# Design review: a minibinder against a DUF3841 protein

The target is a DUF3841 domain-containing protein from Pseudomonadota.

Target sequence: MLIKLWTVRPATDYDILQKQGIYTADDCYVMPERMKAYQWMSLRLAEKMPAPAGVRFPLWAWYHAHGSQQPKPDLRKRGHLEKGEKGVRIEFMIPESDVLLSSFDGWHAVLNDHFFSLNDEEYEYHESLQDKLSPTELQQAKEESWLKIFDLNLLPDPSIYEIQAVFWQFDLASVVKVDFFTAR

Starting binder: MEKKHINSFKILEYLEAKLGPEALSGELSEETAEEIIRLYEEGYLSLKDAIYVFNYVLQYGKP

The predicted pose of the binder on its target:
Amino acid sequence: MLIKLWTVRPATDYDILQKQGIYTADDCYVMPERMKAYQWMSLRLAEKMPAPAGVRFPLWAWYHAHGSQQPKPDLRKRGHLEKGEKGVRIEFMIPESDVLLSSFDGWHAVLNDHFFSLNDEEYEYHESLQDKLSPTELQQAKEESWLKIFDLNLLPDPSIYEIQAVFWQFDLASVVKVDFFTAR
Amino acid sequence: MEKKHINSFKILEYLEAKLGPEALSGELSEETAEEIIRLYEEGYLSLKDAIYVFNYVLQYGKP
């Protein structure tokens, strides 16, 4: 089945999609401090769908940018790109089998090497481990908590929870709509 | 004894409720920064969680 996604990117990235007919992540530019998290997510996606030859890192899109009632990212909100940058919101259709969905909040726990806690009880439990576990054991417990970012049934309120998507590639033929904007 | 620290994920809800929806905007306003610092100084956030909340505010809106 196809699902609808929205990716917000610099407008020049749409030029690349138009010229090449297909878009994949640019391998040459990942910030060093983000490398472990990007590698971790790439492994999770590869377990579902092997990466195409030469592709190291996934692309990102919104599935529910502002919760299930407002899935499309609102271009009037800040944070999409640097202020004043020319951007594009690309709406496209992609096979569900090619996509790995995750909690946006959960991804930021991974990105920042922080425990992911679904509720106060889990938060208190994870805090209690700080004094009990070795650094290696603590890291293992932290990474176990990250696997829950993919279990969308565990999210407290899907009407307000942001859900993102990772995937290896998409093509120009999958594009439904393109909206250009200047980032606020 | 009651909990000292607020769950760091609930702090984001708190910031939006107190300071408005623009608190989570991918830019760190002076008001938002001051509120996170206040929560840390008053003992509601650990240093680790305050850093996490700062980073999340700066990254909000970008998957």

Every structure here is a computed model, and every effect on binding is predicted from those models rather than measured.

## S25D

The first replacement puts aspartate at the binder's Ser25, a loop residue that rests against target Arg78 and forms a main-chain hydrogen bond with the backbone of target Gly79. All told, the S25D mutant is predicted to bind far more weakly. It cannot be placed reliably on the target, so its contacts are unknown. An acid might seem to suit the nearby arginine, but it may disturb the loop shape that brings the backbones together. The starting sequence remains the working design.

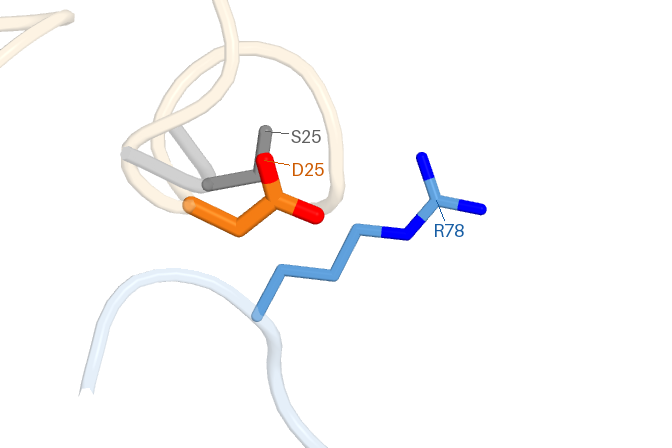
S25D is overlaid on the earlier design's pose, with the old side chain in gray, the new one in orange and target Arg78 in blue. In every panel, a dashed line is a polar contact in that particular model; a bond that most other predictions lack is treated as absent in the text.

## P63F

The binder's C-terminal Pro63, which touches target Trp60, becomes phenylalanine. The modelled interface after P63F is plausibly more stable, and this mutant becomes the working design.

Phe63 lies against target Trp60, Ala61, Trp62, Phe104 and Gln164, while its backbone hydrogen-bonds to Tyr38 and Trp107. Binder Lys62 trades packing against target Gly79 for a backbone hydrogen bond to His108. The ring probably fills an aromatic pocket that proline only begins to occupy.

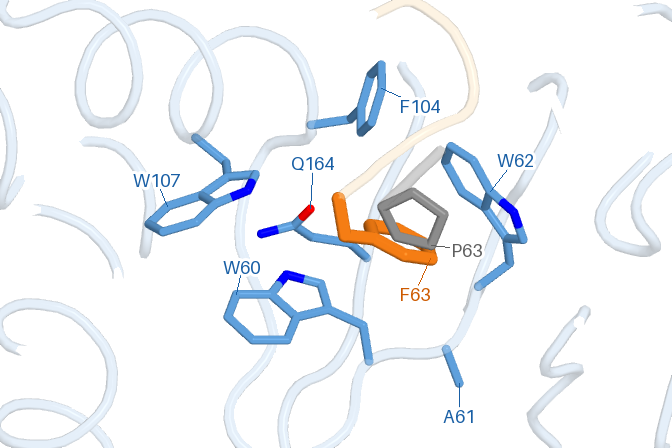
P63F is shown with target Trp60, Ala61, Trp62, Phe104, Trp107 and Gln164.

## Y52S

Serine replaces Tyr52 in the binder's third helix, where the ring sits against target Ala109, Asn112 and His114. Carrying Y52S, the binder is severely impaired in predicted binding relative to the working design. No dependable bound arrangement emerges. Serine is presumably too short to cover the surface that the ring buries, and Tyr52 stays.

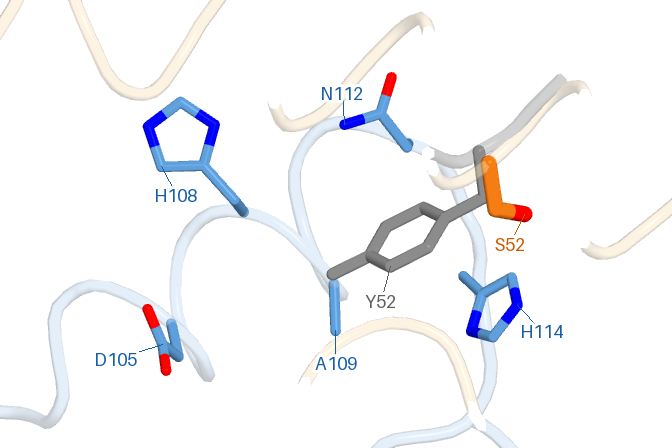
Y52S is overlaid on the earlier pose beside target Asp105, His108, Ala109, Asn112 and His114.

## F63M

Methionine takes the place of binder Phe63, whose target neighbours include Trp60, Trp62 and Phe104. The F63M mutant looks like a large step backward in the prediction, and its position on the target is uncertain. Hydrophobic character alone seems insufficient here, perhaps because a flexible chain cannot stand in for a flat, rigid ring. Phe63 is retained.

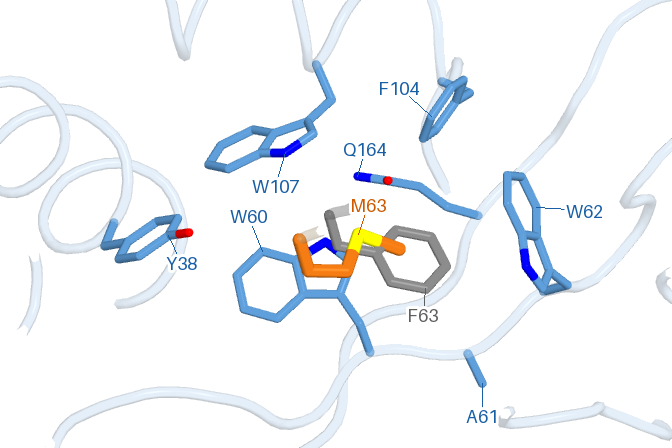
F63M appears among target residues including Tyr38, Trp60, Trp62, Phe104 and Trp107.

## D49Q

Asp49, in the binder's third helix, hydrogen-bonds to target His114 and Tyr123, leans on that tyrosine, and sits near the like charge of Glu127. This mutant substitutes the longer, neutral glutamine. All told, D49Q is expected to bind more weakly, so Asp49 stays.

Gln49 keeps the bond to Tyr123 but loses the packing and the bond to His114. Binder Ser8 picks up bonds to both target residues, yet neither these nor the removal of the like charge appears to make up for aspartate's fit.

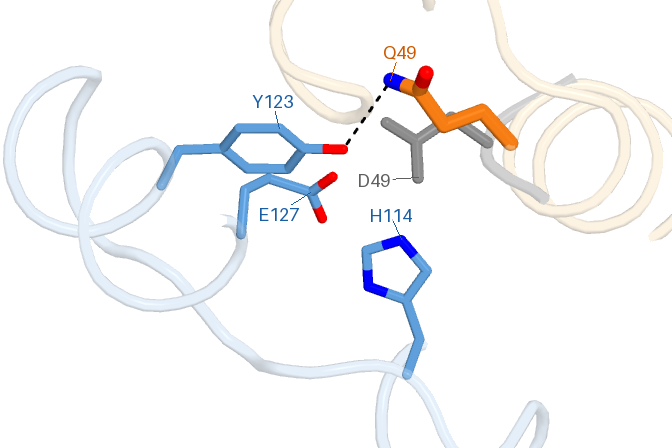
D49Q is shown with target His114, Tyr123 and Glu127.

## G26E

Glutamate replaces Gly26, a binder loop residue that only grazes target Gly79. After G26E, the interface is predicted to be far less stable, and the model settles on no trustworthy complex. Lost contacts hardly explain this. The loop may need a backbone shape that favors glycine, or may lack room for a side chain. Gly26 is kept.

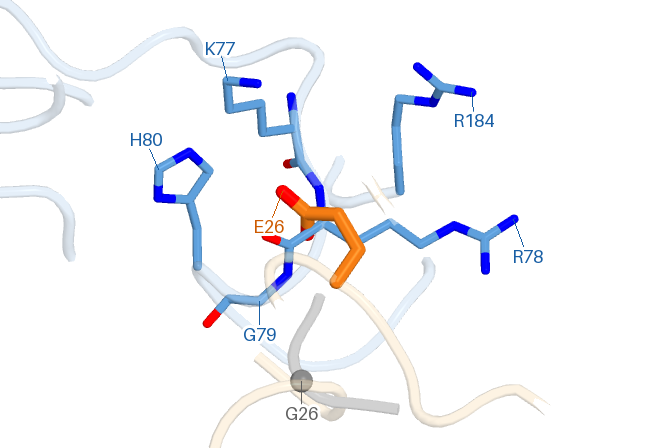
G26E is overlaid on the earlier pose near target Lys77, Arg78, Gly79, His80 and Arg184.

## K10H

Lys10, in the binder's first helix, lies against target Asp120 and forms a salt bridge with it. Here it becomes histidine. Carrying K10H, the binder is greatly impaired in computed binding, with no well-defined placement on the target. Histidine is shorter and mostly uncharged at neutral pH, so it probably cannot sustain the salt bridge. The working design keeps Lys10.

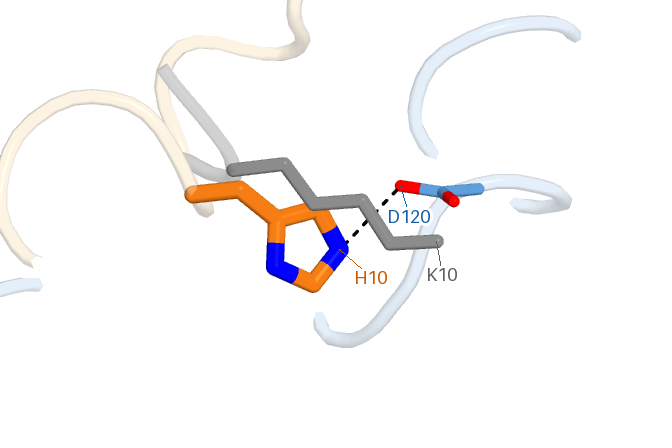
K10H is shown beside target Asp120.

## S8P

Proline replaces Ser8, which sits at the start of the binder's first helix and just brushes target His114 and Tyr123. The S8P mutant looks like an improvement in the prediction, and the working design becomes S8P/P63F.

Pro8 and binder His5 now both rest on target Tyr123. In exchange, binder Asp49 stops packing there and binder Lys4 leaves target Glu124. Proline is often well tolerated in a helix's first turn, and it may steady this segment while offering the tyrosine a nonpolar face.

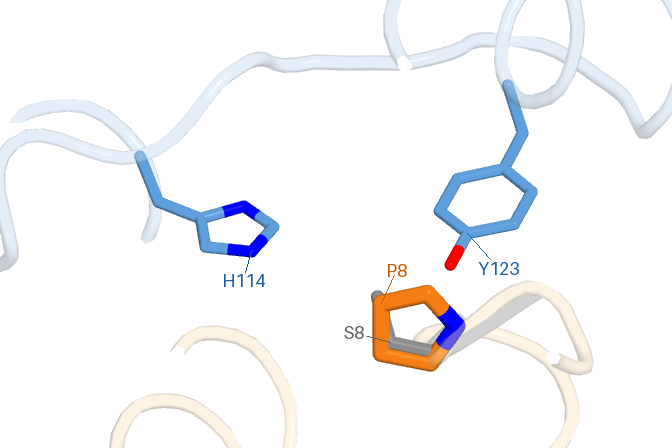
S8P is shown with target His114 and Tyr123.

## Y56K

Tyr56, in the binder's third helix, contacts target Phe104, Asp105 and His108 and hydrogen-bonds to the aspartate. This mutant has lysine instead. The modelled interface after Y56K is plausibly as stable as before.

Lys56 forms a salt bridge with Asp105 and still touches His108, and binder Asn55 gains a hydrogen bond to target Asn112. However, binder Tyr60 loses its packing against target Phe104 and Glu162, and binder Ser25 loses its bond to target Gly79. Gains and losses seem to cancel, and Tyr56 stays.

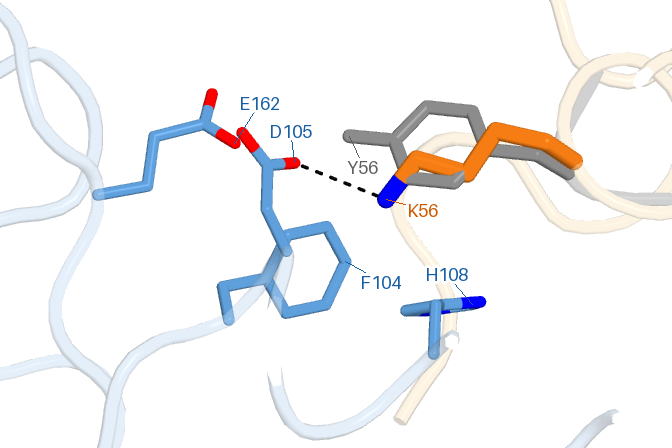
Y56K appears with target Phe104, Asp105, His108 and Glu162.

## D49K

Lysine reverses the charge of binder Asp49, which bonds to target His114 and Tyr123 close to Glu127. All told, the D49K mutant is predicted to bind far more weakly, and it yields no credible bound structure. Taken with D49Q, this suggests that a short hydrogen-bond acceptor matters more here than complementing the target's glutamate. Asp49 is retained.

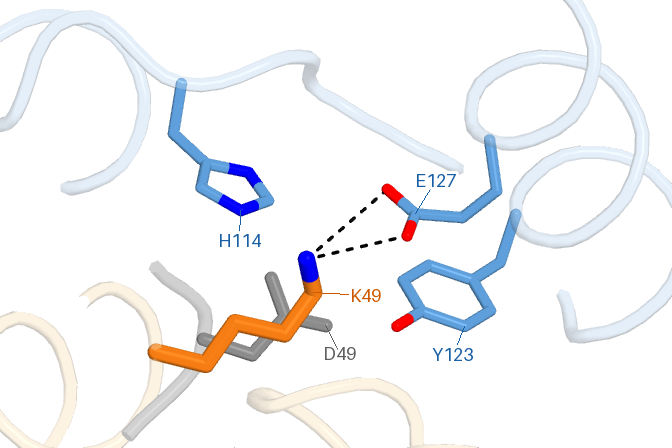
D49K is shown with target His114, Tyr123 and Glu127.

## K48N

Asparagine replaces Lys48 of the binder's third helix, which forms a salt bridge with target Glu127 and lies against Gln130. Carrying K48N, the binder is essentially unchanged in predicted binding.

Asn48 makes only glancing contact with target His114. Binder His5 gains a hydrogen bond to Glu127, and binder Asp49 packs against target Tyr123 again. These may compensate, or the salt bridge may contribute little. The replacement is not carried forward.

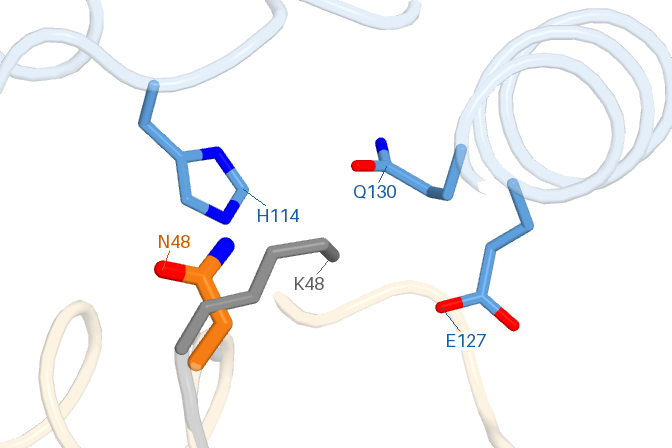
K48N is shown with target His114, Glu127 and Gln130.

## F63P

This mutant returns binder position 63 to proline, removing the ring that sits among target Trp60, Ala61, Trp62, Phe104 and Gln164. In the prediction, F63P looks like a step backward.

Pro63 reaches only Trp60 and lacks the backbone bonds to target Tyr38 and Trp107. Binder Lys62 also loses a hydrogen bond to the backbone of target Gly79. Filling the pocket apparently still matters with Pro8 present, so Phe63 stays.

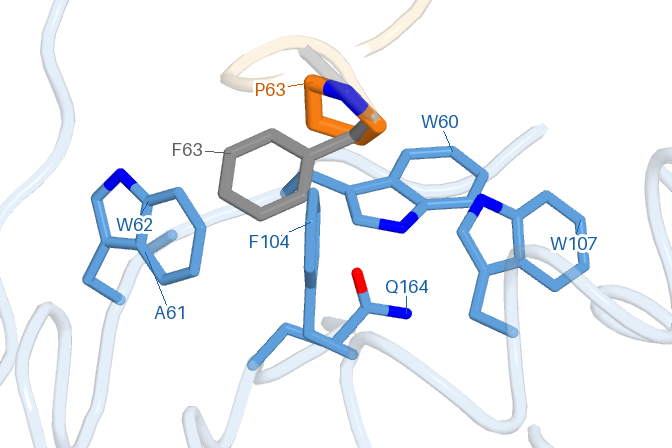
F63P appears among target Trp60, Ala61, Trp62, Phe104, Trp107 and Gln164.

## F63S

Serine replaces binder Phe63, whose ring occupies the target's aromatic pocket and whose backbone bonds to Tyr38 and Trp107. The interface after F63S is computed to be far less stable.

Ser63 touches target Trp60, and its backbone bonds to Arg34 and Tyr38, but the remaining pocket contacts vanish. Binder Lys62 loses its bonds to target Gly79 and His108. A small polar residue probably leaves the pocket unfilled and loosens the tail. The working design is unchanged.

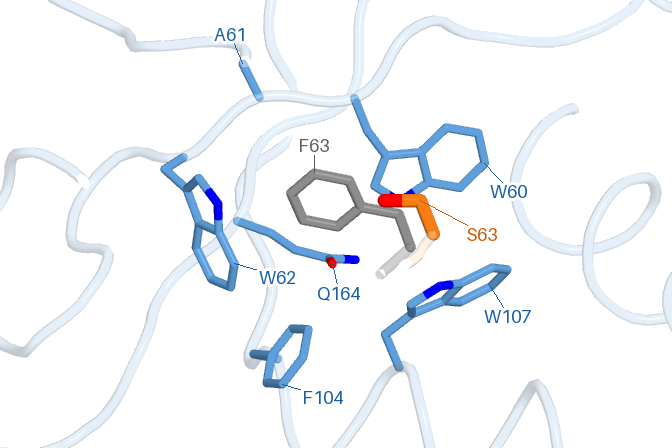
F63S is shown with target residues including Trp60, Trp62, Phe104 and Trp107.

## K48E

Glutamate replaces binder Lys48, reversing the charge of a residue that pairs with target Glu127 and touches Gln130. All told, the K48E mutant is predicted to bind about as well as the working design.

Glu48 rests against target His114, binder His5 bonds to and packs against Glu127, and binder Asp49 regains its packing with target Tyr123. As with K48N, the lysine's salt bridge seems dispensable. With no clear gain, Lys48 stays.

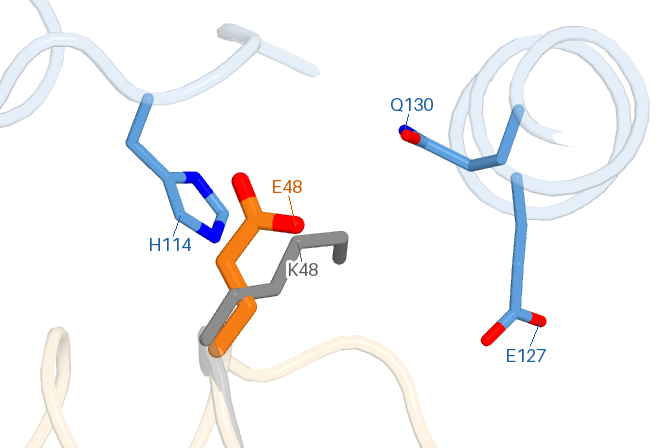
K48E appears beside target His114, Glu127 and Gln130.

## F63N

Asparagine takes over from binder Phe63, which contacts target Trp60, Trp62, Phe104 and their neighbours. Carrying F63N, the binder is impaired in predicted binding, and phenylalanine is kept.

Asn63 preserves the Trp60 contact and the backbone bonds to target Tyr38 and Trp107, and adds a hydrogen bond to Gln164. The broader packing is gone, as are the contacts of binder His5 with target Tyr123 and binder Lys62 with target Gly79. The polar bonds may explain why asparagine costs less than serine, but they do not seem to replace the ring.

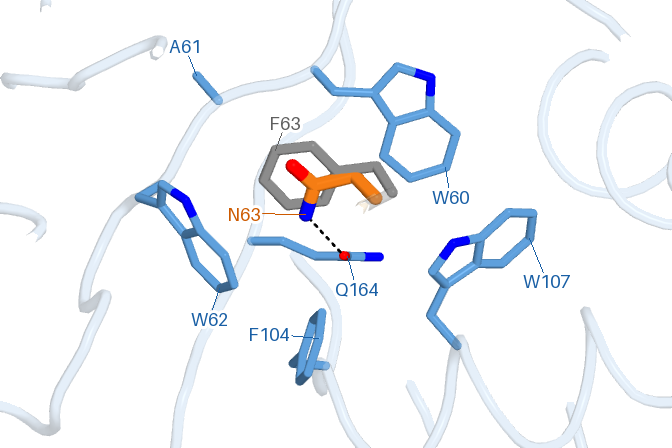
F63N is shown with target residues including Trp60, Phe104, Trp107 and Gln164.

## E13R

Arginine replaces Glu13, a residue in the binder's first helix that has no consistent contact with the target. The E13R mutant looks like an improvement in predicted binding, and the working design becomes S8P/E13R/P63F.

Arg13 forms a salt bridge with target Asp105 and lies against Ile160. Binder Phe9 gains contact with target Ala109, and binder Leu12 with Asp105. On the other side of the balance, binder Tyr52 leaves target Asn112 and binder Glu16 approaches the like charge of target Glu162. The benefit probably comes from offering an acidic patch a long, positive side chain in place of a negative one.

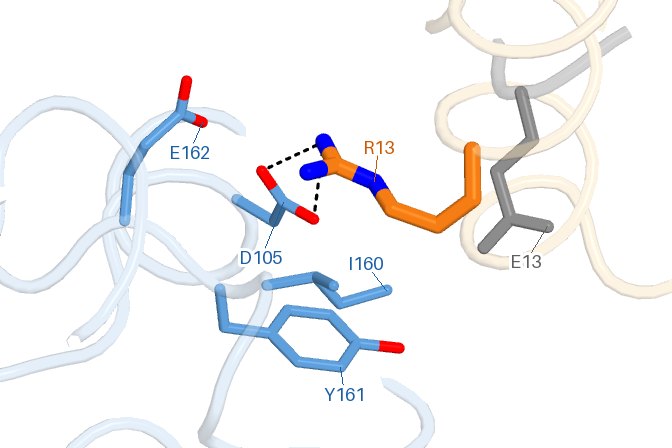
E13R is shown with target Asp105, Ile160, Tyr161 and Glu162.

## P8I

Isoleucine replaces binder Pro8, which rests on target Tyr123. All told, the P8I mutant is expected to bind more weakly, so Pro8 stays.

Ile8 touches both His114 and Tyr123 of the target. Binder His5, the Ile6 backbone and Asn7 gain hydrogen bonds to target Glu127, Tyr123 and Asp120, respectively. Meanwhile His5 comes off Tyr123, and binder Phe9 and Leu12 come off target Asp105. These mixed changes do not clearly explain the result, though proline may position the first helix better than isoleucine or serine does.

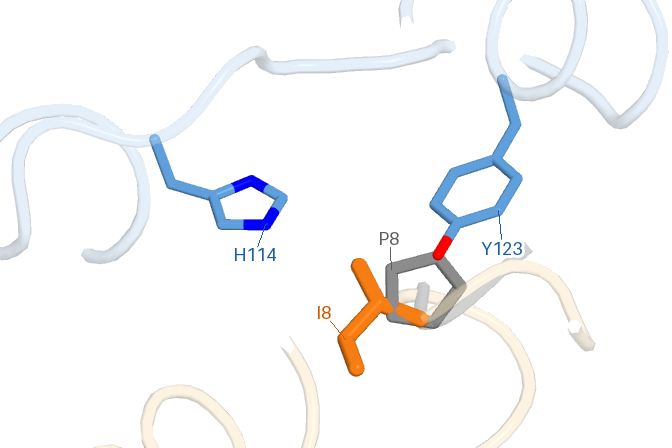
P8I appears with target His114 and Tyr123.

## Q59N

Gln59, in the binder's third helix, hydrogen-bonds to target His108 and Asn112. Asparagine keeps its amide on a shorter chain. The modelled interface after Q59N is plausibly as stable as before.

Asn59 loses those bonds and only skims target Arg34, Phe104 and His108. The bonds apparently add little, perhaps because water serves these groups about as well. Gln59 is retained.

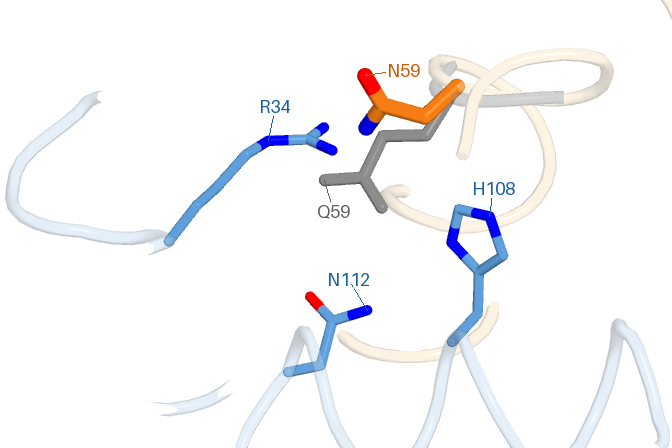
Q59N is shown with target Arg34, His108 and Asn112.

## S8P/E13R/P63F

The best design overall carries S8P/E13R/P63F. It has a confidently modelled interface and is predicted to bind far better than the starting binder.

Final sequence: MEKKHINPFKILRYLEAKLGPEALSGELSEETAEEIIRLYEEGYLSLKDAIYVFNYVLQYGKF

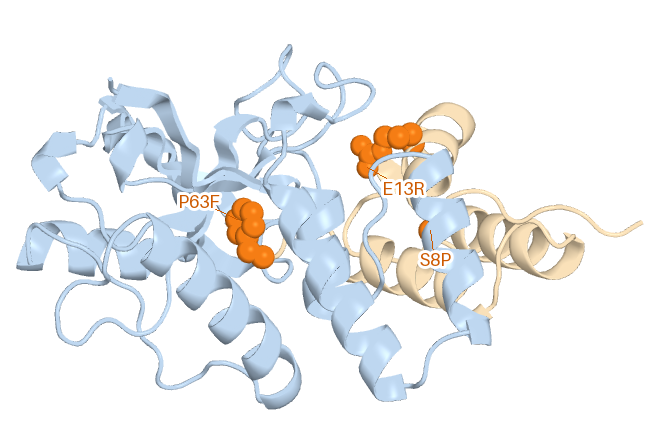
The whole complex shows the target in pale blue and the binder in pale orange, with binder Pro8, Arg13 and Phe63 as orange spheres.

## What this target wants from a binder

The predictions favor aromatic rings at binder positions 63 and 52. Phenylalanine at 63 suits the pocket around target Trp60, Trp62 and Phe104, where proline and asparagine fare worse, and serine and methionine far worse. Tyrosine at 52 covers the target surface around Ala109 and His114, and trimming it to serine is very costly.

On the binder's first helix, they favor long, positive side chains facing the target's acids: Lys10 for Asp120 and Arg13 for Asp105. At position 8, proline beside target Tyr123 is preferred to serine or isoleucine. Charge matching has limits, however. Binder Asp49, bonded to target His114 and Tyr123, outperforms glutamine and especially lysine despite the nearby Glu127.

Binder positions 48, 56 and 59 tolerate the replacements tried, without a predicted gain. The loop facing target Arg78 and Gly79 appears much less forgiving, and there the predictions favor keeping the binder's small Ser25 and Gly26 and avoiding acidic side chains at either position.